# Reading a minibinder interface, round by round

Our target was a lipocalin-like protein from an unclassified Marinobacter, possibly a single domain of it.

Target sequence: MTKFIFALTATLLLTACGSSNIEPFLGTWIEVKDNGYEQMTLTVTKDSSDKVNMLHDRIITKTNVTFLVSDEKLVDLRNDQTKFELDGDYLVTVDADPTRYQKK

The site combined strand residues, including E31, R58, T61, T63 and T99, with loops carrying N35, Y37, E38, I59, I60 and R78. It offered charges and hydrogen-bonding groups beside hydrophobic surface.

We began with a helical minibinder of 73 residues: SLKDLINAKIAILEKGREDYKKSGEPIAVAKKMFKQIFSNADDDELNALADEIKENGFESVYDKLLAALKAAQ

Folding the sequences together gives this model.
Amino acid sequence: MTKFIFALTATLLLTACGSSNIEPFLGTWIEVKDNGYEQMTLTVTKDSSDKVNMLHDRIITKTNVTFLVSDEKLVDLRNDQTKFELDGDYLVTVDADPTRYQKK
Amino acid sequence: SLKDLINAKIAILEKGREDYKKSGEPIAVAKKMFKQIFSNADDDELNALADEIKENGFESVYDKLLAALKAAQ
């Protein structure tokens, strides 16, 4: 009785300890634009259990940035700023004029 | 119309090319030009642009941007 209850409690505590879920972020995201000219493409791949790599690709510019995944947000490890968050089926930038990305 | 939008962006690119040649701060001019073409460009993208210019020259960047804008028409 006691050992079984203790093991169940420990299991629940481990699953409740806020595991980062990177899976919703993985894949290819295409910038939502009204007229479709030269959209930014974000390619998001696994770095670790709680981090992703994001390749930003637009014409001549390519940047690769590693983000920490926390509570459906992508946190830039260089300055601890939240740069992206999930908004329904969209990935959106956290700024005054958000850019929206749709999964391919 | 999409053509009018693209022509406006090409005009920005052409002005940026001329300003780049005359400026004491040519990288800053190039970043401003790029931000006017792509208003949502962030600092990481603008710094990647600067690195591309330093490595391959502004005229290479100009040619690639012009080709991409014309292809979008």

Every structure and binding outcome here was computed, and none was measured. In each round, a script made substitutions in the best binder so far, which we will call the template.

## 1. F38E and N40Q

The pair F38E and N40Q was predicted to underperform the template by a wide margin. In the binder's loop, F38 had rested against target E38, R58 and I59, while N40 hydrogen-bonded to target E31, R58 and T99. The variant could not be placed reliably. Trading a ring for a charge may have cost packing, and lengthening the amide may have misaligned its bonds.

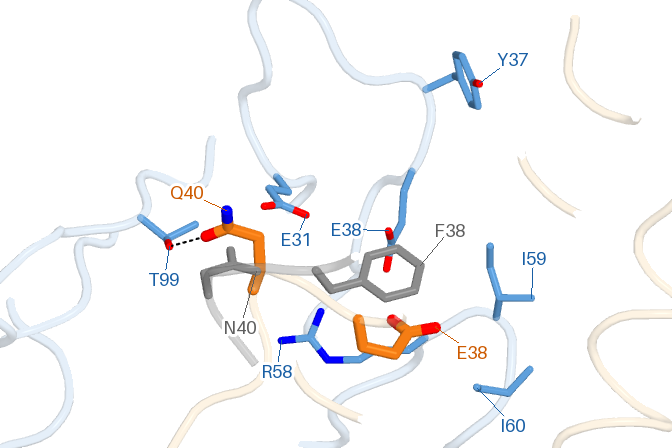
Binder substitutions N40Q and F38E near target E31, R58, I59 and T99, with old side chains gray, new ones orange and target residues blue. Each close-up shows one of several predicted models, with close polar atoms joined by dashes; only those that persist from model to model count as bonds in the text.

## 2. A48V and V61L

Predicted affinity for the A48V, V61L variant went down. On helix 3, V48 kept alanine's contact with target T61 and reached T63. On helix 4, L61 met target I60, as valine had. Binder E45 also gained packing against target R58. Added contact brought no benefit, perhaps because these positions had little room to spare.

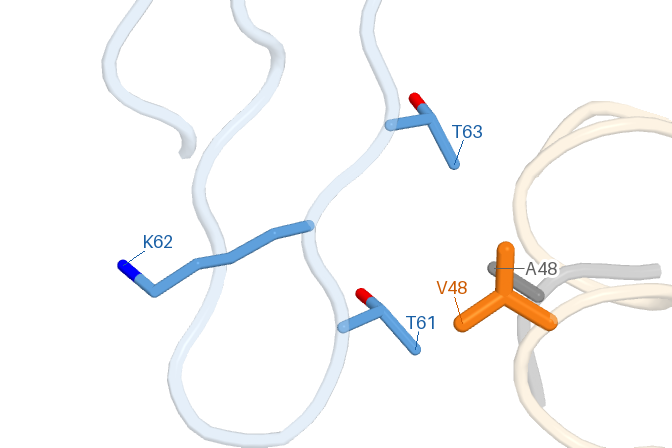
A48V beside target T61, K62 and T63.

## 3. F38I, E45D and L65V

The sequence containing F38I, E45D and L65V was predicted to bind far more loosely, and its position on the target was uncertain. In the template, helix 3's E45 had formed a salt bridge with target R58 and a hydrogen bond with T61, and helix 4's L65 had touched target I60. Both became shorter as the loop lost its ring, so inadequate reach was a plausible cause.

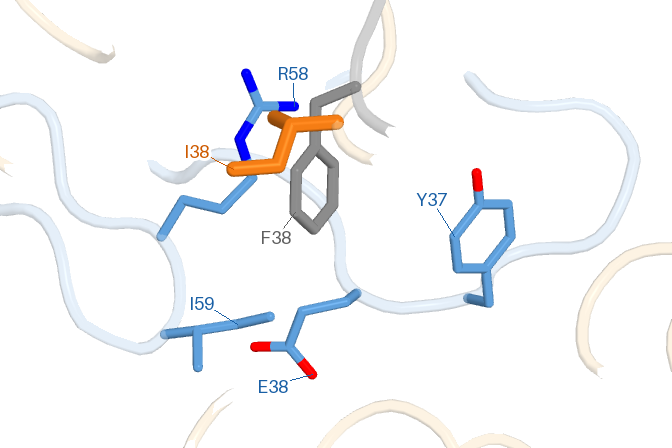
F38I, laid onto the template's pose, near target Y37, E38, R58 and I59.

## 4. I6A, D44E and A72K

Together, I6A, D44E and A72K fell behind the template in the predictions. On helix 3, E44 preserved aspartate's salt bridge to target R78 and its contact with T63. Helix 1's A6 only grazed target Y37, where isoleucine had packed, although binder K9 now met that ring and helix 4's K72 kept alanine's contact with it. Thinner hydrophobic cover for the tyrosine may have contributed.

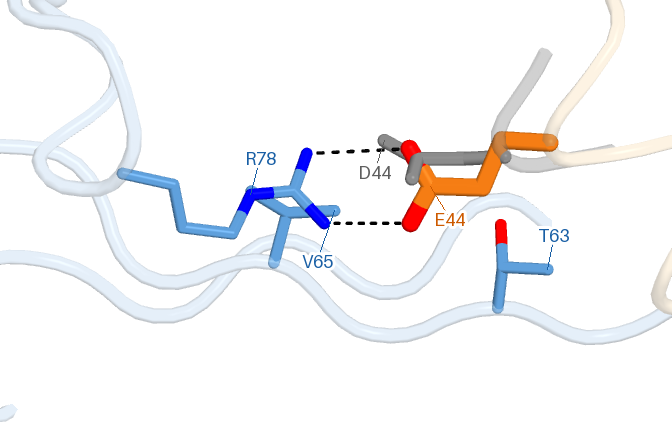
D44E among target T63, V65 and R78.

## 5. K9Q and F34I

Modelled affinity dropped steeply with K9Q and F34I, and no dependable complex emerged. Helix 1's K9 had only brushed target Y37, and helix 2's F34 had only brushed target T61. Such light contacts did not explain the loss, though the ring might have supported the binder's own fold.

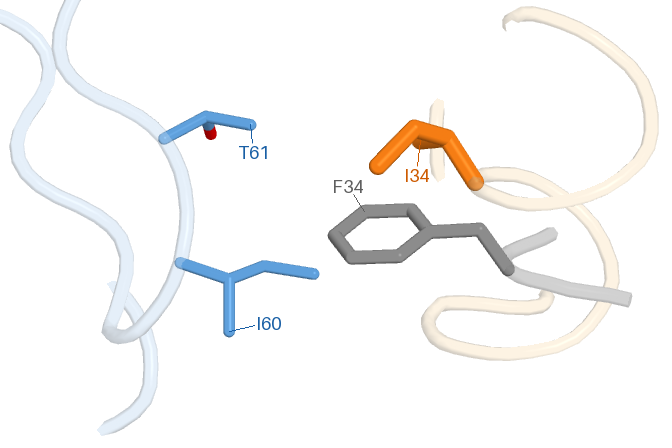
F34I next to target I60 and T61.

## 6. F38Y and D44G

With F38Y and D44G, the binder was expected to hold the target much more loosely, and it found no convincing placement. Tyrosine added a hydroxyl to the loop ring that had lain against target E38, R58 and I59. Glycine removed the carboxylate that paired with target R78, and it also tends to destabilize helices. Either could have been responsible.

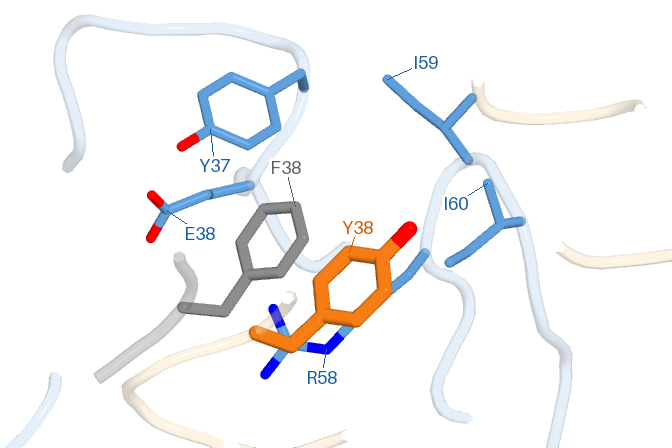
F38Y near target Y37, E38, R58, I59 and I60.

## 7. E14K and L49A

The combination of E14K and L49A outperformed the template in the predictions and replaced it. Position 14, on helix 1, had no persistent target contact with either charge. Position 49, on helix 3, skimmed target I60 and T61 before and after. Elsewhere, binder F34 settled against target T61, while binder L65 lost target I60. The smaller alanine may have let the neighboring ring sit closer.

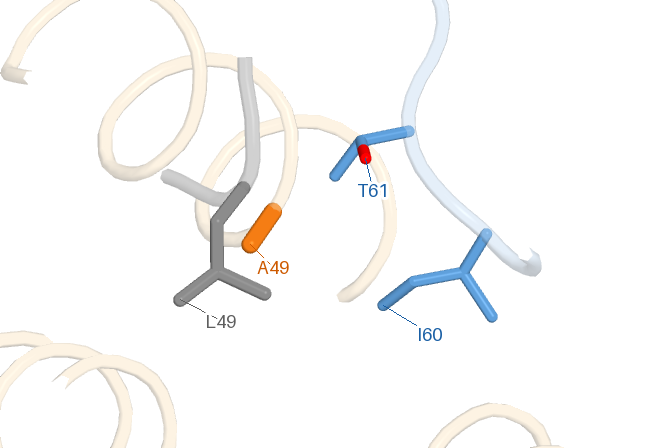
L49A beside target I60 and T61.

## 8. F34Y and A71R

Predicted affinity went up for the F34Y, A71R variant, which became the template. Y34 kept phenylalanine's packing against target I60 and T61 and added a hydrogen bond to T61. Position 71, on helix 4, still had no lasting target contact. Binder L65 regained target I60, while binder L5 left target Y37 and binder E45 lost its hydrogen bond to T61.

Tyrosine seemed well suited here, with a ring for the isoleucine and a hydroxyl for the threonine, although its effect was not separated from that of A71R.

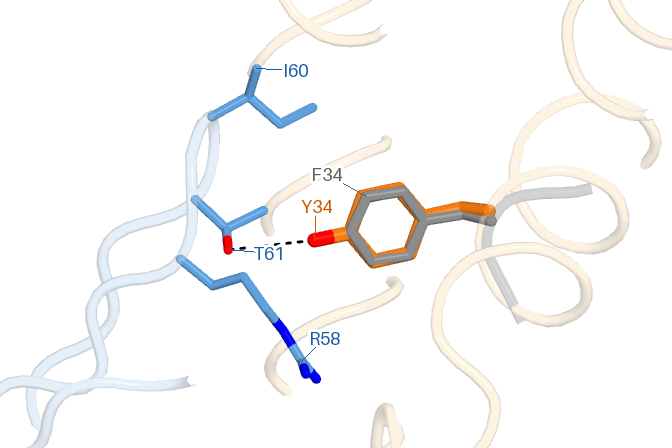
F34Y with target R58, I60 and T61.

## 9. L2F, L5F and Y34H

The sequence containing L2F, L5F and Y34H was predicted to bind about as tightly as the template, which we kept. On helix 1, F2 retained leucine's contact with target N35 and added Y37, while F5 went from grazing target N35 to lying against Y37. H34 held target I60 but lost both the packing and the hydrogen bond at T61. Gains in one place may have offset losses in another.

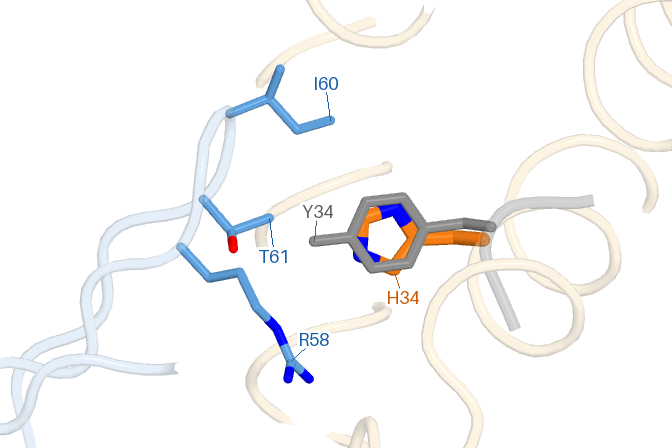
Y34H near target R58, I60 and T61.

## 10. L2P, A49F and V61I

The set L2P, A49F and V61I underperformed the template in the modelling. P2 gave up leucine's contact with target N35. F49 pressed against target I60, which alanine had only skimmed, and I61 touched it as valine had. Binder Y34, however, lost I60, suggesting that the larger side chains crowded it out.

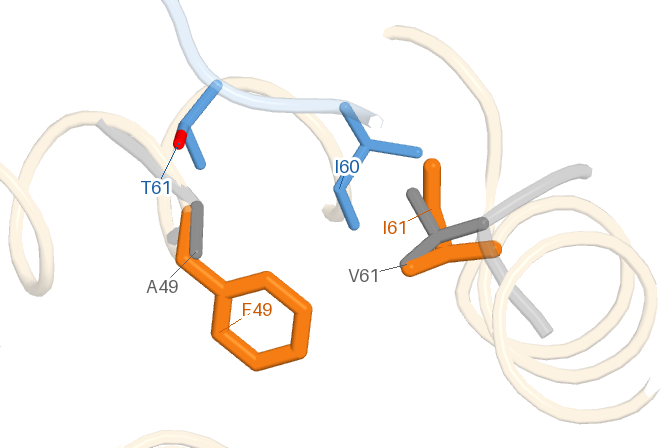
A49F and V61I beside target I60 and T61.

## 11. N40W and A68M

Computed affinity for the N40W, A68M variant fell sharply, leaving no trustworthy pose. Tryptophan was unlikely to reproduce the small loop amide's hydrogen bonds to target E31, R58 and T99. Methionine, meanwhile, needed more space where helix 4's A68 had sat against target I59.

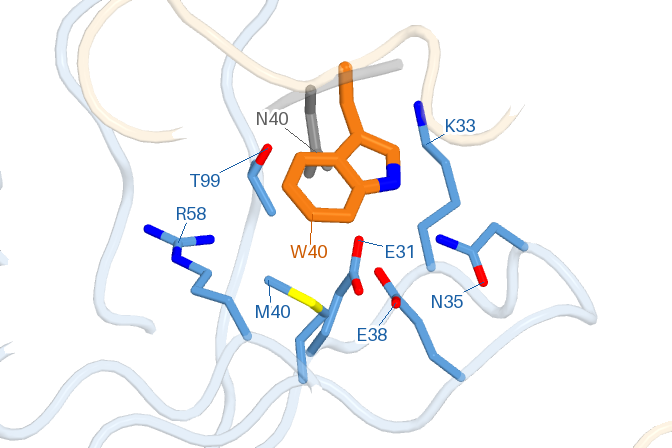
N40W near target E31, E38, R58 and T99.

## 12. F38H, A48L and V61Y

A binder carrying F38H, A48L and V61Y was predicted to bind far more weakly, with its placement unresolved. Histidine put a smaller, more polar ring where F38 had met target Y37, E38, R58 and I59. The other substitutions enlarged residues already touching target T61 and I60, so crowding may have played a part, as in round 2.

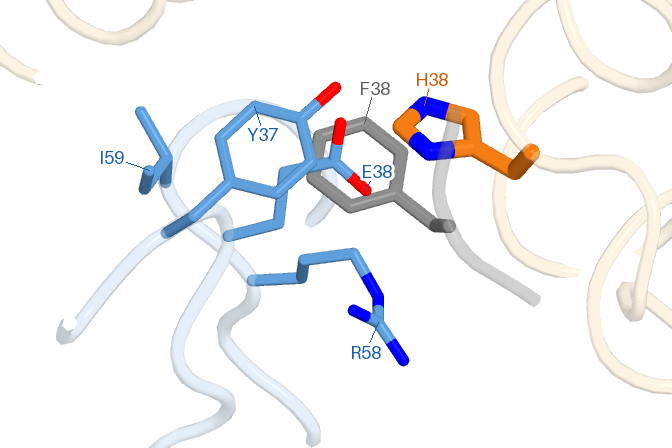
F38H among target Y37, E38, R58 and I59.

## 13. D44N, E45K and A48R

The trio D44N, E45K and A48R trailed the template badly in the predictions and gave no reliable complex. Helix 3 lost the acids that had paired with target R78 and R58, and a long arginine replaced the alanine against target T61. A positive patch now stood where the target presented arginines, making repulsion a reasonable suspect.

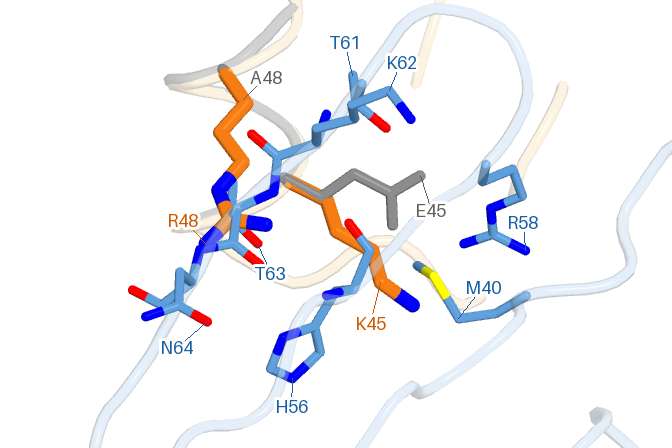
A48R and E45K, laid onto the template's pose, near target H56, R58, T61 and T63.

## 14. L2V, N7D and L69M

Predicted affinity rose with L2V, N7D and L69M, and this variant became the template. V2 met target N35, and helix 4's M69 met target Y37, just as the leucines had. Position 7 still made no sustained target contact. The contacts left the gain unexplained, though flexible methionine can fit well against an aromatic ring.

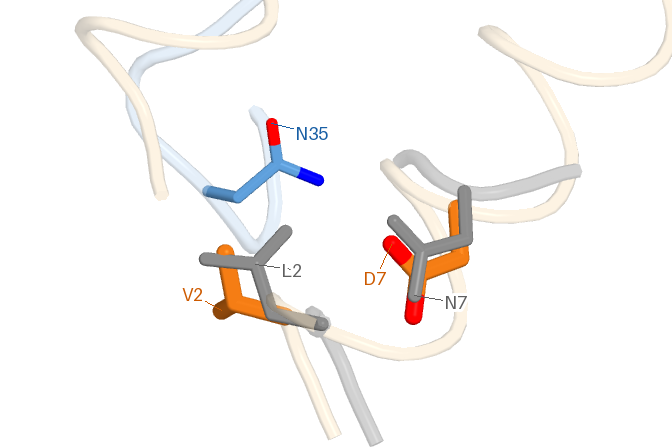
L2V and N7D with target N35.

## 15. F38E, M69Y and A72L

The sequence containing F38E, M69Y and A72L was modelled as binding much more loosely. Binder E38 formed a salt bridge with target R58 but lost phenylalanine's packing. Y69 moved from target Y37 to I59, and L72 added target E38 to alanine's contact with Y37.

Binder Y34 and E45 both let go of target T61, with E45 instead packing against target H56 and R58 and hydrogen-bonding to H56. The new polar interactions apparently could not repay the disturbed packing.

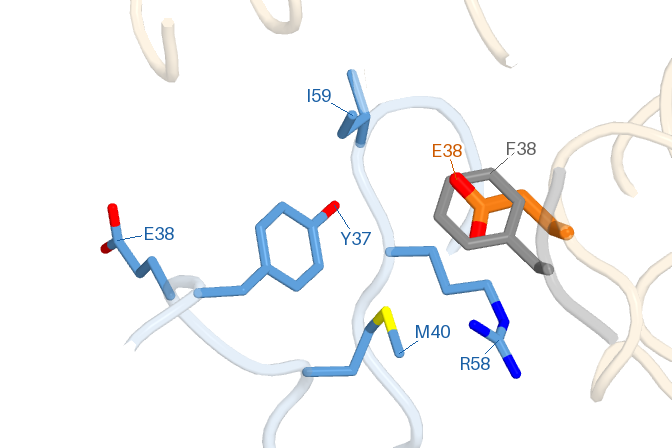
F38E near target Y37, E38, R58 and I59.

## 16. Y34F, E45Y and A49I

In the predictions, Y34F, E45Y and A49I left the binder far behind the template. F34 kept target I60 but lost T61. Y45 lay against target R58 and T61 and hydrogen-bonded to the backbone of I60, giving up glutamate's salt bridge. I49 made firmer contact with I60 than alanine had.

In the binder's loop, F38 slid from target R58 and I59 toward I60, and N40 lost its bond to target E31. Extra bulk on helix 3 may have displaced that loop.

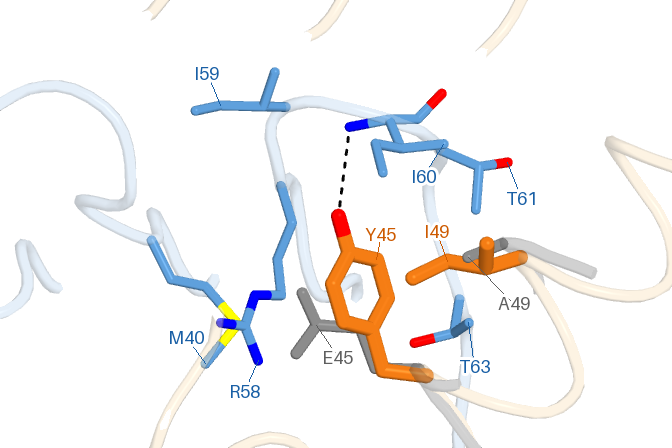
E45Y and A49I near target R58, I59, I60 and T61.

## What this target wanted

The best design came from round 14 and carried L2V, N7D, E14K, F34Y, L49A, L69M and A71R. Its modelled interface was confident, and it was predicted to bind far better than the starting design.

Final sequence: SVKDLIDAKIAILKKGREDYKKSGEPIAVAKKMYKQIFSNADDDELNAAADEIKENGFESVYDKLLAAMKRAQ

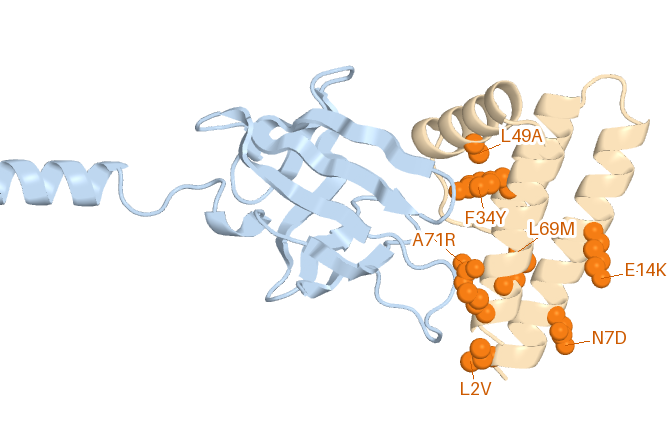
The final complex, with the target pale blue, the binder pale orange and side chains that differ from the start as orange spheres.

Because substitutions always came in groups, our preferences for individual positions remained inferences. The predictions favored a binder loop with phenylalanine at 38, against target E38, R58 and I59, and asparagine at 40, bonding to target E31, R58 and T99. On helix 3, they favored acids, with D44 facing target R78 and E45 facing target R58.

Around target I59, I60 and T61, they favored an aromatic residue at binder position 34, preferably tyrosine, and compact neighbors in A48, A49, V61 and A68, with K64 and L65 completing the packing. At the edge, binder V2 covered target N35, while M69 and A72 covered target Y37.

The changes to avoid, by these predictions, were replacing binder F38 or N40, removing the acids on helix 3, and adding bulk around target I59, I60 and T61, even when that bulk brought new contacts.